A helical leucine stood out at this site, because the starting binder met both its side chain and its backbone. The target was a Dellaglioa protein of the polyketide cyclase / dehydrase and lipid transport family, or possibly one domain of it, and the binder was a 116-residue nanobody.

Target sequence: MNELLFSNTISIESSKETIALLLQNPKFLLKWVPDIIQVDPLDDQKFNIRRTDSALNKNEQLSISTENDTISYQSTGGKLEYTLSFILTSNDTKTLVEECFYLSPNNHSHLPLKLLTPIAKHAFNSNLQGLKKVIEIN

Starting nanobody: QVQLQESGGGLVQAGGSLRLSCAASGNTEHLKVAGWYRQAPGKEREFVAGIRGRIRVYADSVKGRFTISRDNAKNTVYLQMNSLKPEDTAVYYCAAFDIETVILYWGQGTQVTVSS

Here is the predicted structure of the unmutated complex.
């Protein structure tokens, strides 16, 4: 159904439980995703996100779900609809975090994926490095 | 409307260098993503390099040899190609993506031929 566009992996020196709690808090996005400038709750599981004016998705709605050790953000309402999943695997005092970006089949425009994918993969990996720094400082 | 004009292609010996330019004109305000593609005879068009702000990405086959850059004042994207190989022979296309209209624009292409 959803197409995996890219994935990134990082190791964070924190527990799986701590990382999951932080990822399940949508306001935490303001701490580690630089182009997100506003997070507004709609209900327990849905949030409106506003990004900087240079973003493709300036406004979007995120739905957060958790299954086992995977936290997923499903994005709707923007120019690009996607699911971003974080798969957490404990390794002693560290956690391996695999970030997977899935493109929704409901996209109504033909985006230039061969141009956008490598740029997006790099940008998401850079933000993931920021996640590591924010978590490990505290 | 947006027009993209490539220049700088030509014939060069293996090991040599070329610099491609892509000048954009028209409504360029939202051309936030740009890149270079190439198409060799009998092959599909393939990604070479992309740029958005300070982010620069490259195909594995050109990493360390090619450098993409951008001059926003001139609305021009460059591809510096060093250590050229015969397998780099292709028509090189500039591409620019408008994030507001979600339109991808292409140049007409410029031939690069690397002789052994």
């Amino acid at each position: 159904m959803n197409e995996l566009l890219f994935s990134n992996t990082i190791s964070i020196e924190s527990s799986k439980e701590t990382i999951a709690l932080l990822l399940q808090n949508p306001k935490f996005l303001l701490k580690w995703v630089p182009d997100i400038i506003q997070v507004d709750p709609l209900d327990d599981q849905k949030f409106n996100i506003r990004r900087t004016d240079s973003a493709l998705n300036k406004n979007e709605q995120l739905s957060i779900s958790t299954e086992n050790d995977t936290i997923s953000y499903q994005s709707t309402g923007g120019k690009l609809e996607y699911t971003l999943s974080f798969i957490l695997t404990s390794n002693d005092t560290k956690t391996l975090v695999e970030e997977c970006f899935y493109l929704s089949p409901n996209n109504h425009s033909h985006l230039p994926l061969k141009l956008l994918t490598p740029i997006a993969k790099h940008a998401f990996n850079s933000n993931l490095q920021g996640l590591k720094k924010v978590i490990e400082i505290n | 409307q947006v027009q993209l004009q490539e220049s700088g292609g030509g014939l060069v010996q293996a090991g040599g260098s070329l610099r491609l330019s892509c000048a954009a004109s028209g409504n360029t305000e939202h051309l936030k993503v740009a890149g270079w593609y190439r198409q060799a005879p009998g092959k599909e068009r393939e990604f070479v390099a992309g740029i958005r702000g300070r982010i620069r990405v490259y195909a594995d086959s050109v990493k360390g040899r090619f450098t993409i850059s951008r001059d926003n004042a001139k609305n021009t994207v460059y591809l510096q190609m060093n250590s050229l190989k015969p397998e780099d022979t292709a028509v090189y296309y500039c591409a620019a993506f408008d994030i507001e209209t979600v339109i991808l624009y292409w140049g007409q292409g410029t031939q690069v031929t690397v002789s052994s």

All structures and outcomes here were computed, and none came from an experiment. Numbering ran sequentially along each chain, without an antibody scheme.

The leucine, target Leu115, touched binder Val33 and Tyr37. The binder's CDR2 lay against target Ile119 and His122, while CDR3 reached from target Leu116 to the loops bearing Ser54 and Lys79. Each design was made from the baseline, the best binder so far, and compared with it.

Design 1 put proline in place of Val33, lysine in place of Arg52 and leucine in place of Phe97, and the predicted consequence was roughly preserved binding. Pro33 in CDR1 kept target Leu115 but lost Leu116. Lys52 in CDR2 kept target Ile119 but dropped a hydrogen bond to the Ser54 backbone. Leu97 in CDR3 still covered target Pro112 and Leu116. The baseline stood.

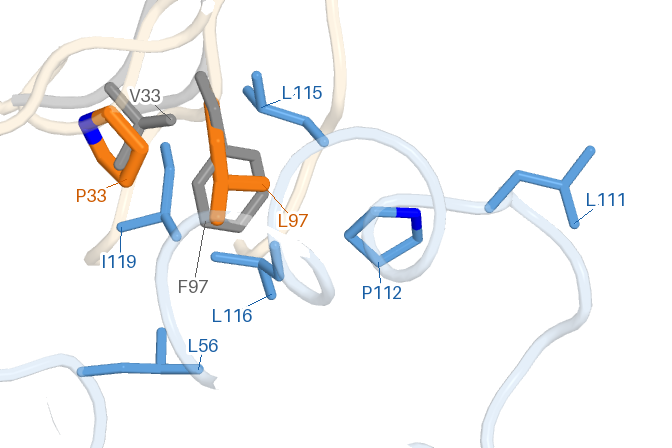
Leucine in place of Phe97 and proline in place of Val33 near target Leu115 and Leu116, with old side chains gray, new ones orange and target residues blue. In every panel, a dashed line is a polar contact in that particular model; only those that persist from model to model count as bonds in the text.

For design 2, tryptophan in place of Val33 and valine in place of Phe97, the computed change in binding was a large decrease. Both original residues had touched target Leu116, but no reliable complex emerged for the mutant. Crowding at 33 or lost coverage at 97 could only be conjectured.

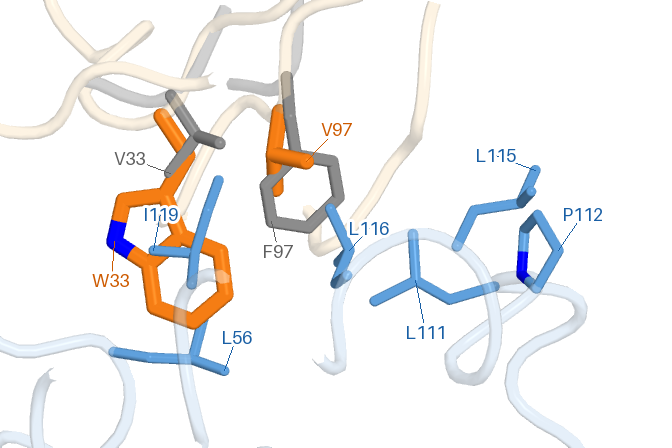
Valine in place of Phe97 and tryptophan in place of Val33, near target Pro112, Leu115 and Leu116.

With tryptophan in place of Arg52, asparagine in place of Arg54 and histidine in place of Leu104, design 3 was predicted to bind far more tightly. Trp52 retained arginine's contacts with target Ser54 and Ile119, perhaps suiting that nonpolar isoleucine better. Binder position 54 made no steady contact either way. His104 in CDR3 kept target Pro112 and added Leu115, while framework Phe47 gained target Ile119 and His122. No mutation could be credited alone, and all three entered the baseline.

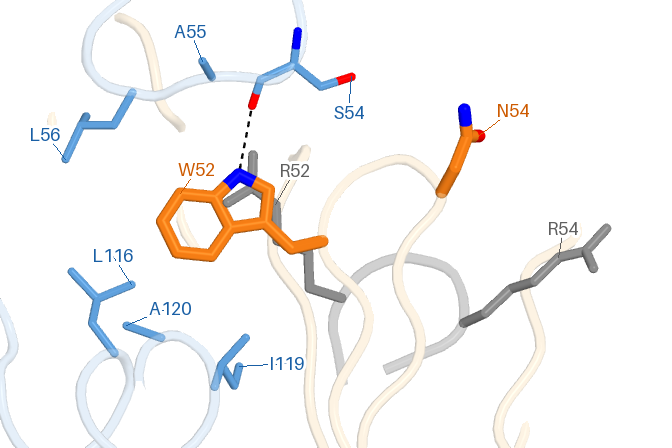
Tryptophan in place of Arg52 and asparagine in place of Arg54, with target Ser54, Leu56 and Ile119.

In design 4, the modelled consequence of aspartate in place of Ala96 was greatly weakened binding. This CDR3 alanine had only grazed target Leu115, and aspartate found no steady partner. Binder Phe47 also lost target His122. A charge at the loop's base may have disturbed its shape.

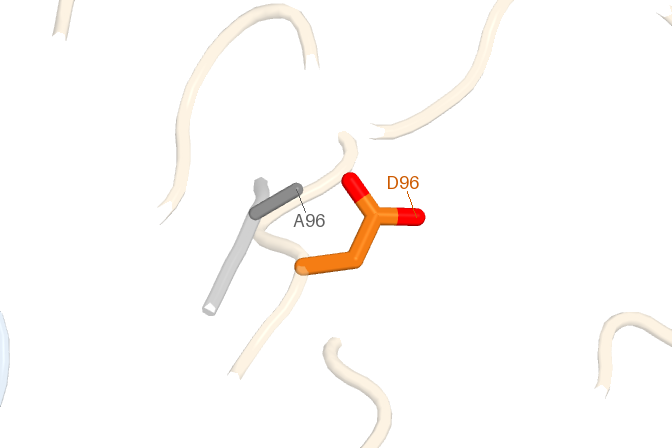
Aspartate in place of Ala96, with no target residue close enough to draw.

For design 5, glutamate in place of Tyr58 and tryptophan in place of both Phe97 and Val102, predicted binding fell sharply. Position 58 in CDR2 lost its faint touch on target His122. Trp97 exchanged target Leu56, which Phe97 had reached in this baseline, for Leu115. Trp102 settled against target Leu56, Leu111 and Leu116, whereas valine had hardly engaged. The added bulk did not rescue the combination, and blame could not be divided.

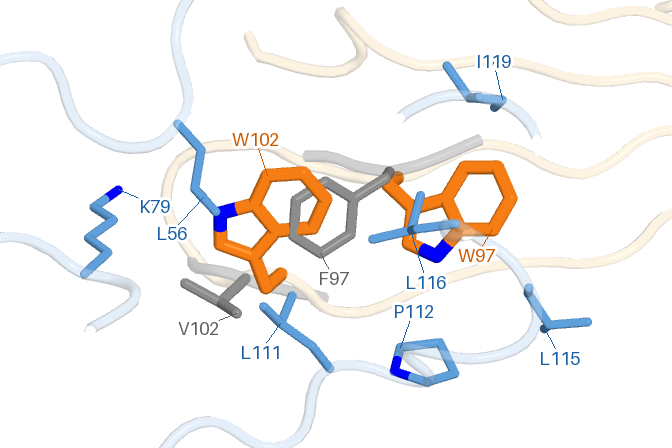
Tryptophan in place of both Phe97 and Val102, near target Leu56, Leu111 and Leu116.

With tryptophan in place of Phe97 and threonine in place of Ile99, design 6 appeared in the model to bind far less tightly. Ile99 in CDR3 had rested on target Ser54 and Leu56, its backbone hydrogen-bonded to Lys79. The mutant could not be placed confidently, so its contacts offered no explanation.

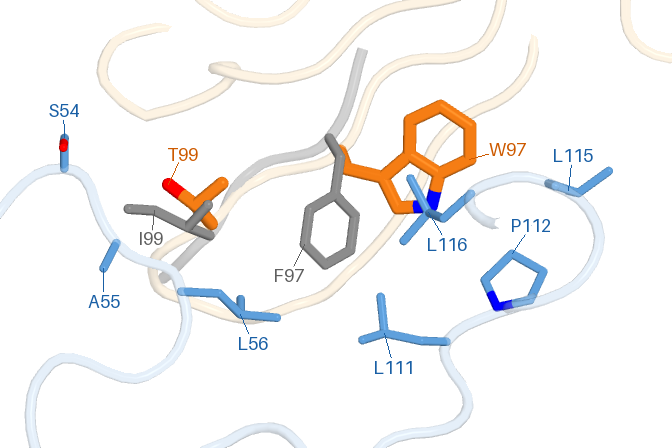
Tryptophan in place of Phe97 and threonine in place of Ile99, near target Ser54, Leu56 and Leu116.

In design 7, the predicted consequence of glutamate in place of Tyr58 was strengthened binding. Both residues merely brushed target His122, so contacts did not explain the gain. The result suggested that one or both tryptophans had caused the loss in design 5. Glu58 was carried forward.

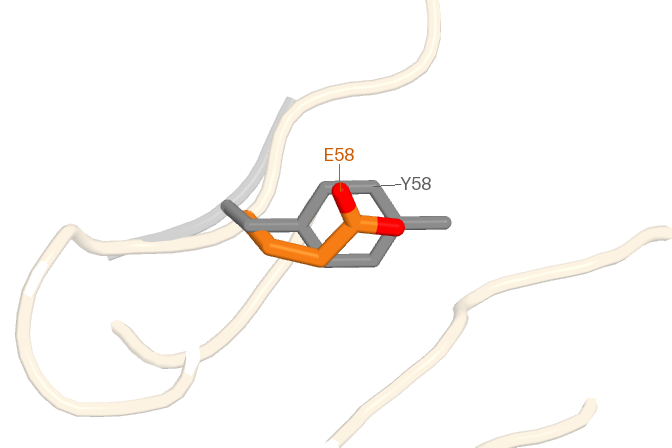
Glutamate in place of Tyr58, with no target residue within drawing range.

For design 8, tryptophan in place of Phe97 alone, the computed change in binding was a steep decrease. Phenylalanine had fitted among target Leu56, Leu111, Pro112 and Leu116. Tryptophan gave up Leu56 and Leu111 and picked up Leu115, suggesting that its larger ring could not occupy the same hydrophobic seat.

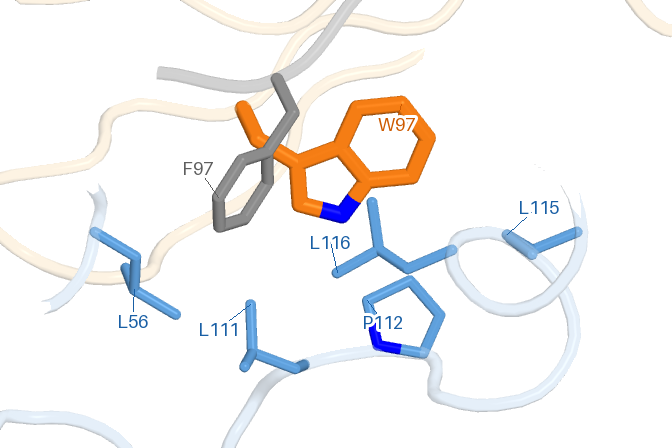
Tryptophan in place of Phe97, among target Leu56, Leu111, Pro112, Leu115 and Leu116.

With glutamate in place of Ile99, design 9 was expected to bind much less tightly. The residue shifted from target Ser54 to Leu56 and lost its backbone hydrogen bond to target Lys79. It formed no salt bridge with that lysine, and an unpaired carboxylate against leucine was probably costly.

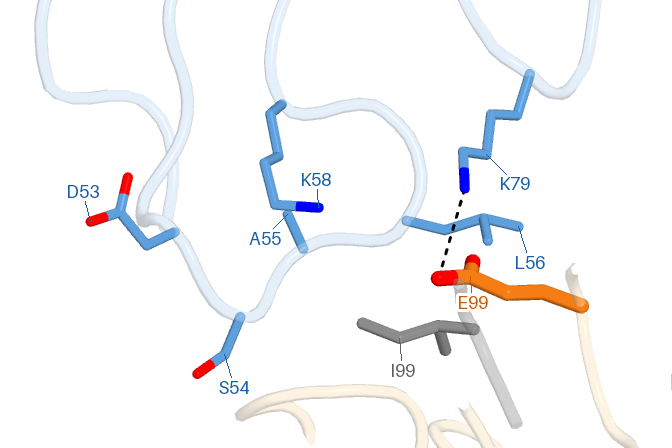
Glutamate in place of Ile99, near target Ser54, Leu56 and Lys79.

Design 10 repeated tryptophan in place of Phe97 and threonine in place of Ile99, now alongside Glu58, and the modelled consequence was much weaker binding. Trp97 shifted as in design 8. Thr99 touched target Leu56 but lacked the backbone bond to target Lys79, and binder Glu100 lost its salt bridge to that lysine. A smaller neighbour evidently did not compensate for the tryptophan.

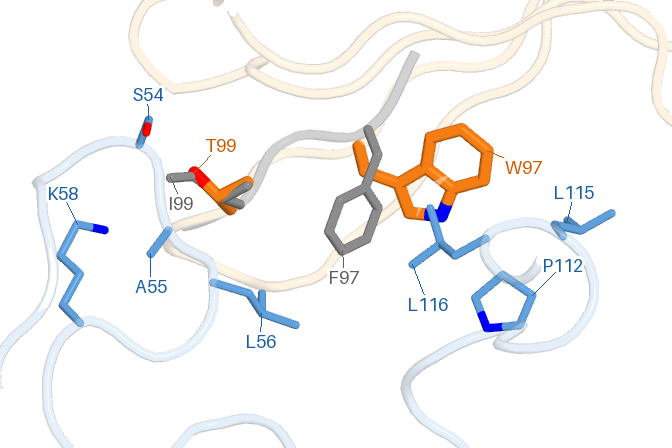
Tryptophan in place of Phe97 and threonine in place of Ile99, beside target Leu56, Pro112 and Leu115.

For design 11, isoleucine in place of Phe97, the predicted change in binding was a decrease. Like tryptophan, isoleucine traded target Leu56 and Leu111 for Leu115, and binder Ile99 and Glu100 lost their backbone bonds to target Lys79. Shape seemed to matter here as well as hydrophobicity.

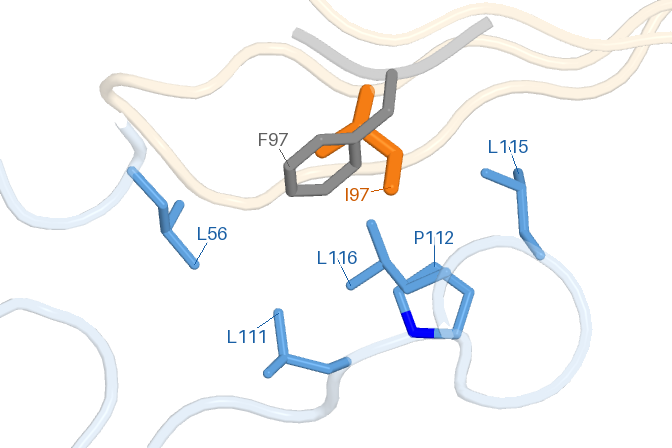
Isoleucine in place of Phe97, near target Leu56, Leu111 and Leu115.

With valine in place of Ile55, design 12 appeared in the model to bind about as tightly. Either CDR2 side chain rested on target Ala123, so isoleucine's extra carbon seemed dispensable. The baseline kept Ile55.

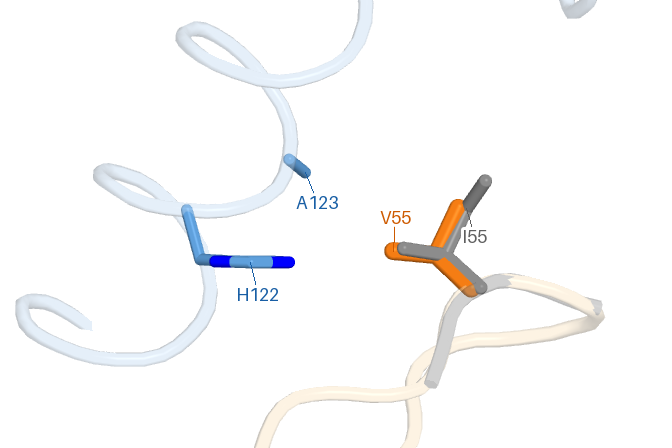
Valine in place of Ile55, beside target His122 and Ala123.

In design 13, the computed consequence of lysine in place of Gly53 was greatly weakened binding. The CDR2 glycine had skimmed target Ser54, whereas lysine pressed against it and formed a salt bridge with target Asp35. However, binder Lys32 lost target Ser54, and binder Trp106 lost target Leu115. The loop may have needed glycine's small size or backbone freedom.

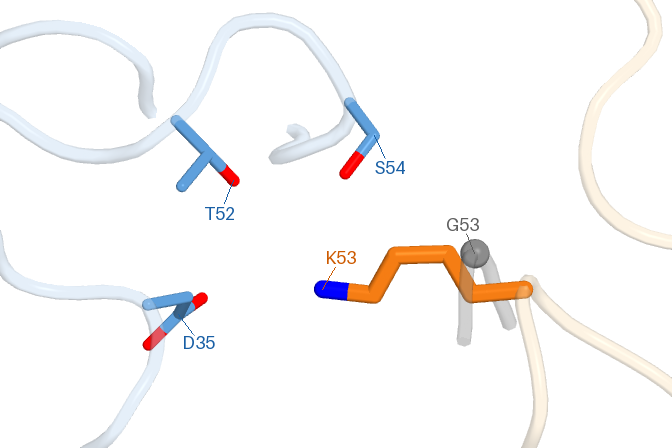
Lysine in place of Gly53, near target Asp35, Thr52 and Ser54.

For design 14, tyrosine in place of Arg56 and phenylalanine in place of Ile99, predicted binding increased. Binder position 56 in CDR2 had no steady contact before or after. Phe99 gave up target Ser54 and the backbone bond to Lys79, nestling instead among target Leu56, Lys79, Leu80 and Leu116. Binder Lys32 gained hydrogen bonds to the backbone of target Asp53 and Ala55, while binder Trp52 lost its bond to target Ser54. Filling the hydrophobic patch was a plausible cause, though neither mutation was tested alone. Both entered the baseline.

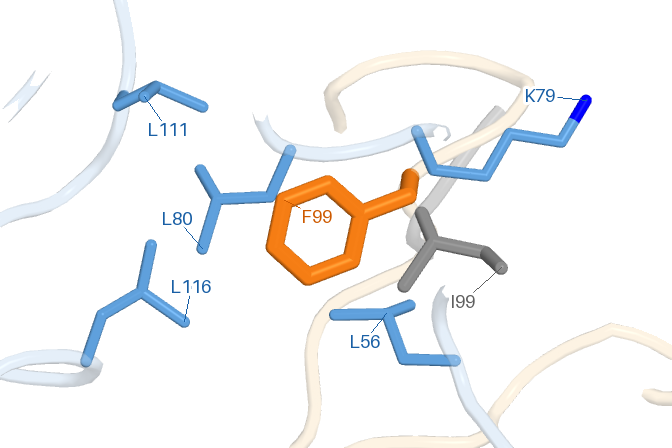
Phenylalanine in place of Ile99 near target Leu56, Lys79, Leu80 and Leu116, with the old binder laid onto the new pose.

With tyrosine in place of Val57 and leucine in place of Phe99, design 15 was predicted to bind less tightly. Tyr57 in CDR2 kept target His122 and added Ile119. Leu99 kept target Leu56 but left Lys79, Leu80 and Leu116 for Ser54 and Ala55, and binder Lys32 lost its new hydrogen bonds. This fitted a preference for an aromatic ring at 99, though Tyr57 may have contributed.

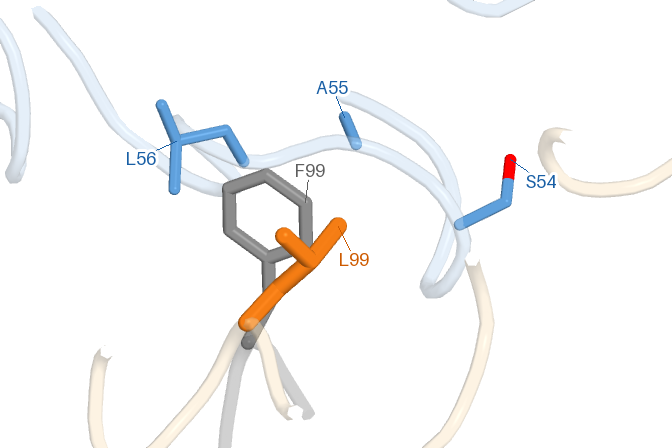
Leucine in place of Phe99, beside target Ser54, Ala55 and Leu56.

In design 16, the modelled consequence of isoleucine in place of Glu58 was far weaker binding. Both residues only grazed target His122, and the loss of contact between binder Val102 and target His108 hardly explained the drop. Glutamate had outperformed both tyrosine and isoleucine, perhaps through its charge or hydration.

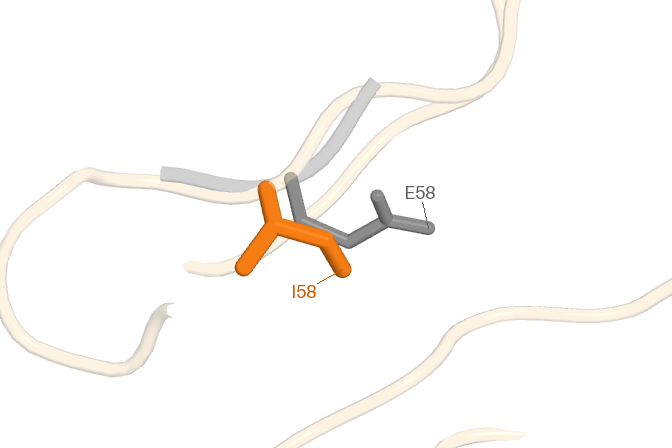
Isoleucine in place of Glu58, with no target residue near enough to show.

Design 14 was the best overall, carrying Trp52, Asn54, Tyr56, Glu58, Phe99 and His104. Its interface was confidently modelled, and its predicted binding was far stronger than at the start.

Final nanobody: QVQLQESGGGLVQAGGSLRLSCAASGNTEHLKVAGWYRQAPGKEREFVAGIWGNIYVEADSVKGRFTISRDNAKNTVYLQMNSLKPEDTAVYYCAAFDFETVIHYWGQGTQVTVSS

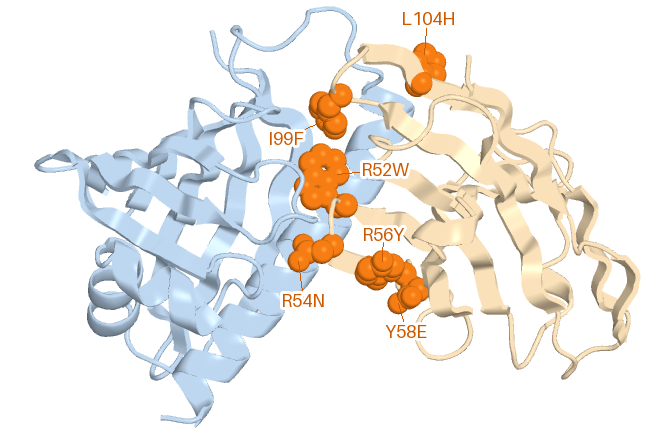
The whole final complex, with the target pale blue, the binder pale orange and side chains that differ from the start as orange spheres.

The predictions favored aromatic side chains fitted to the target's leucine-rich surface. Binder Phe97 covered target Leu111, Pro112 and Leu116, Phe99 reached target Leu56 and Leu80, and Trp52 spanned target Leu56, Leu80, Ile119 and Ala123. Framework Tyr37, Phe47 and Trp106 lined the helical stretch from target Leu115 to His122. Polar support came from binder Lys32 bonding to the target's loop backbone and from Glu100 pairing with target Lys79. Trp52 and Phe99 had each arrived with other mutations, so their individual value remained an inference.

The predictions also favored glutamate at binder position 58 and small residues at 53 and 96, and accepted isoleucine or valine at 55. They argued against tryptophan or isoleucine at 97, glutamate at 99, aspartate at 96, isoleucine at 58 and lysine at 53, even though that lysine added a salt bridge.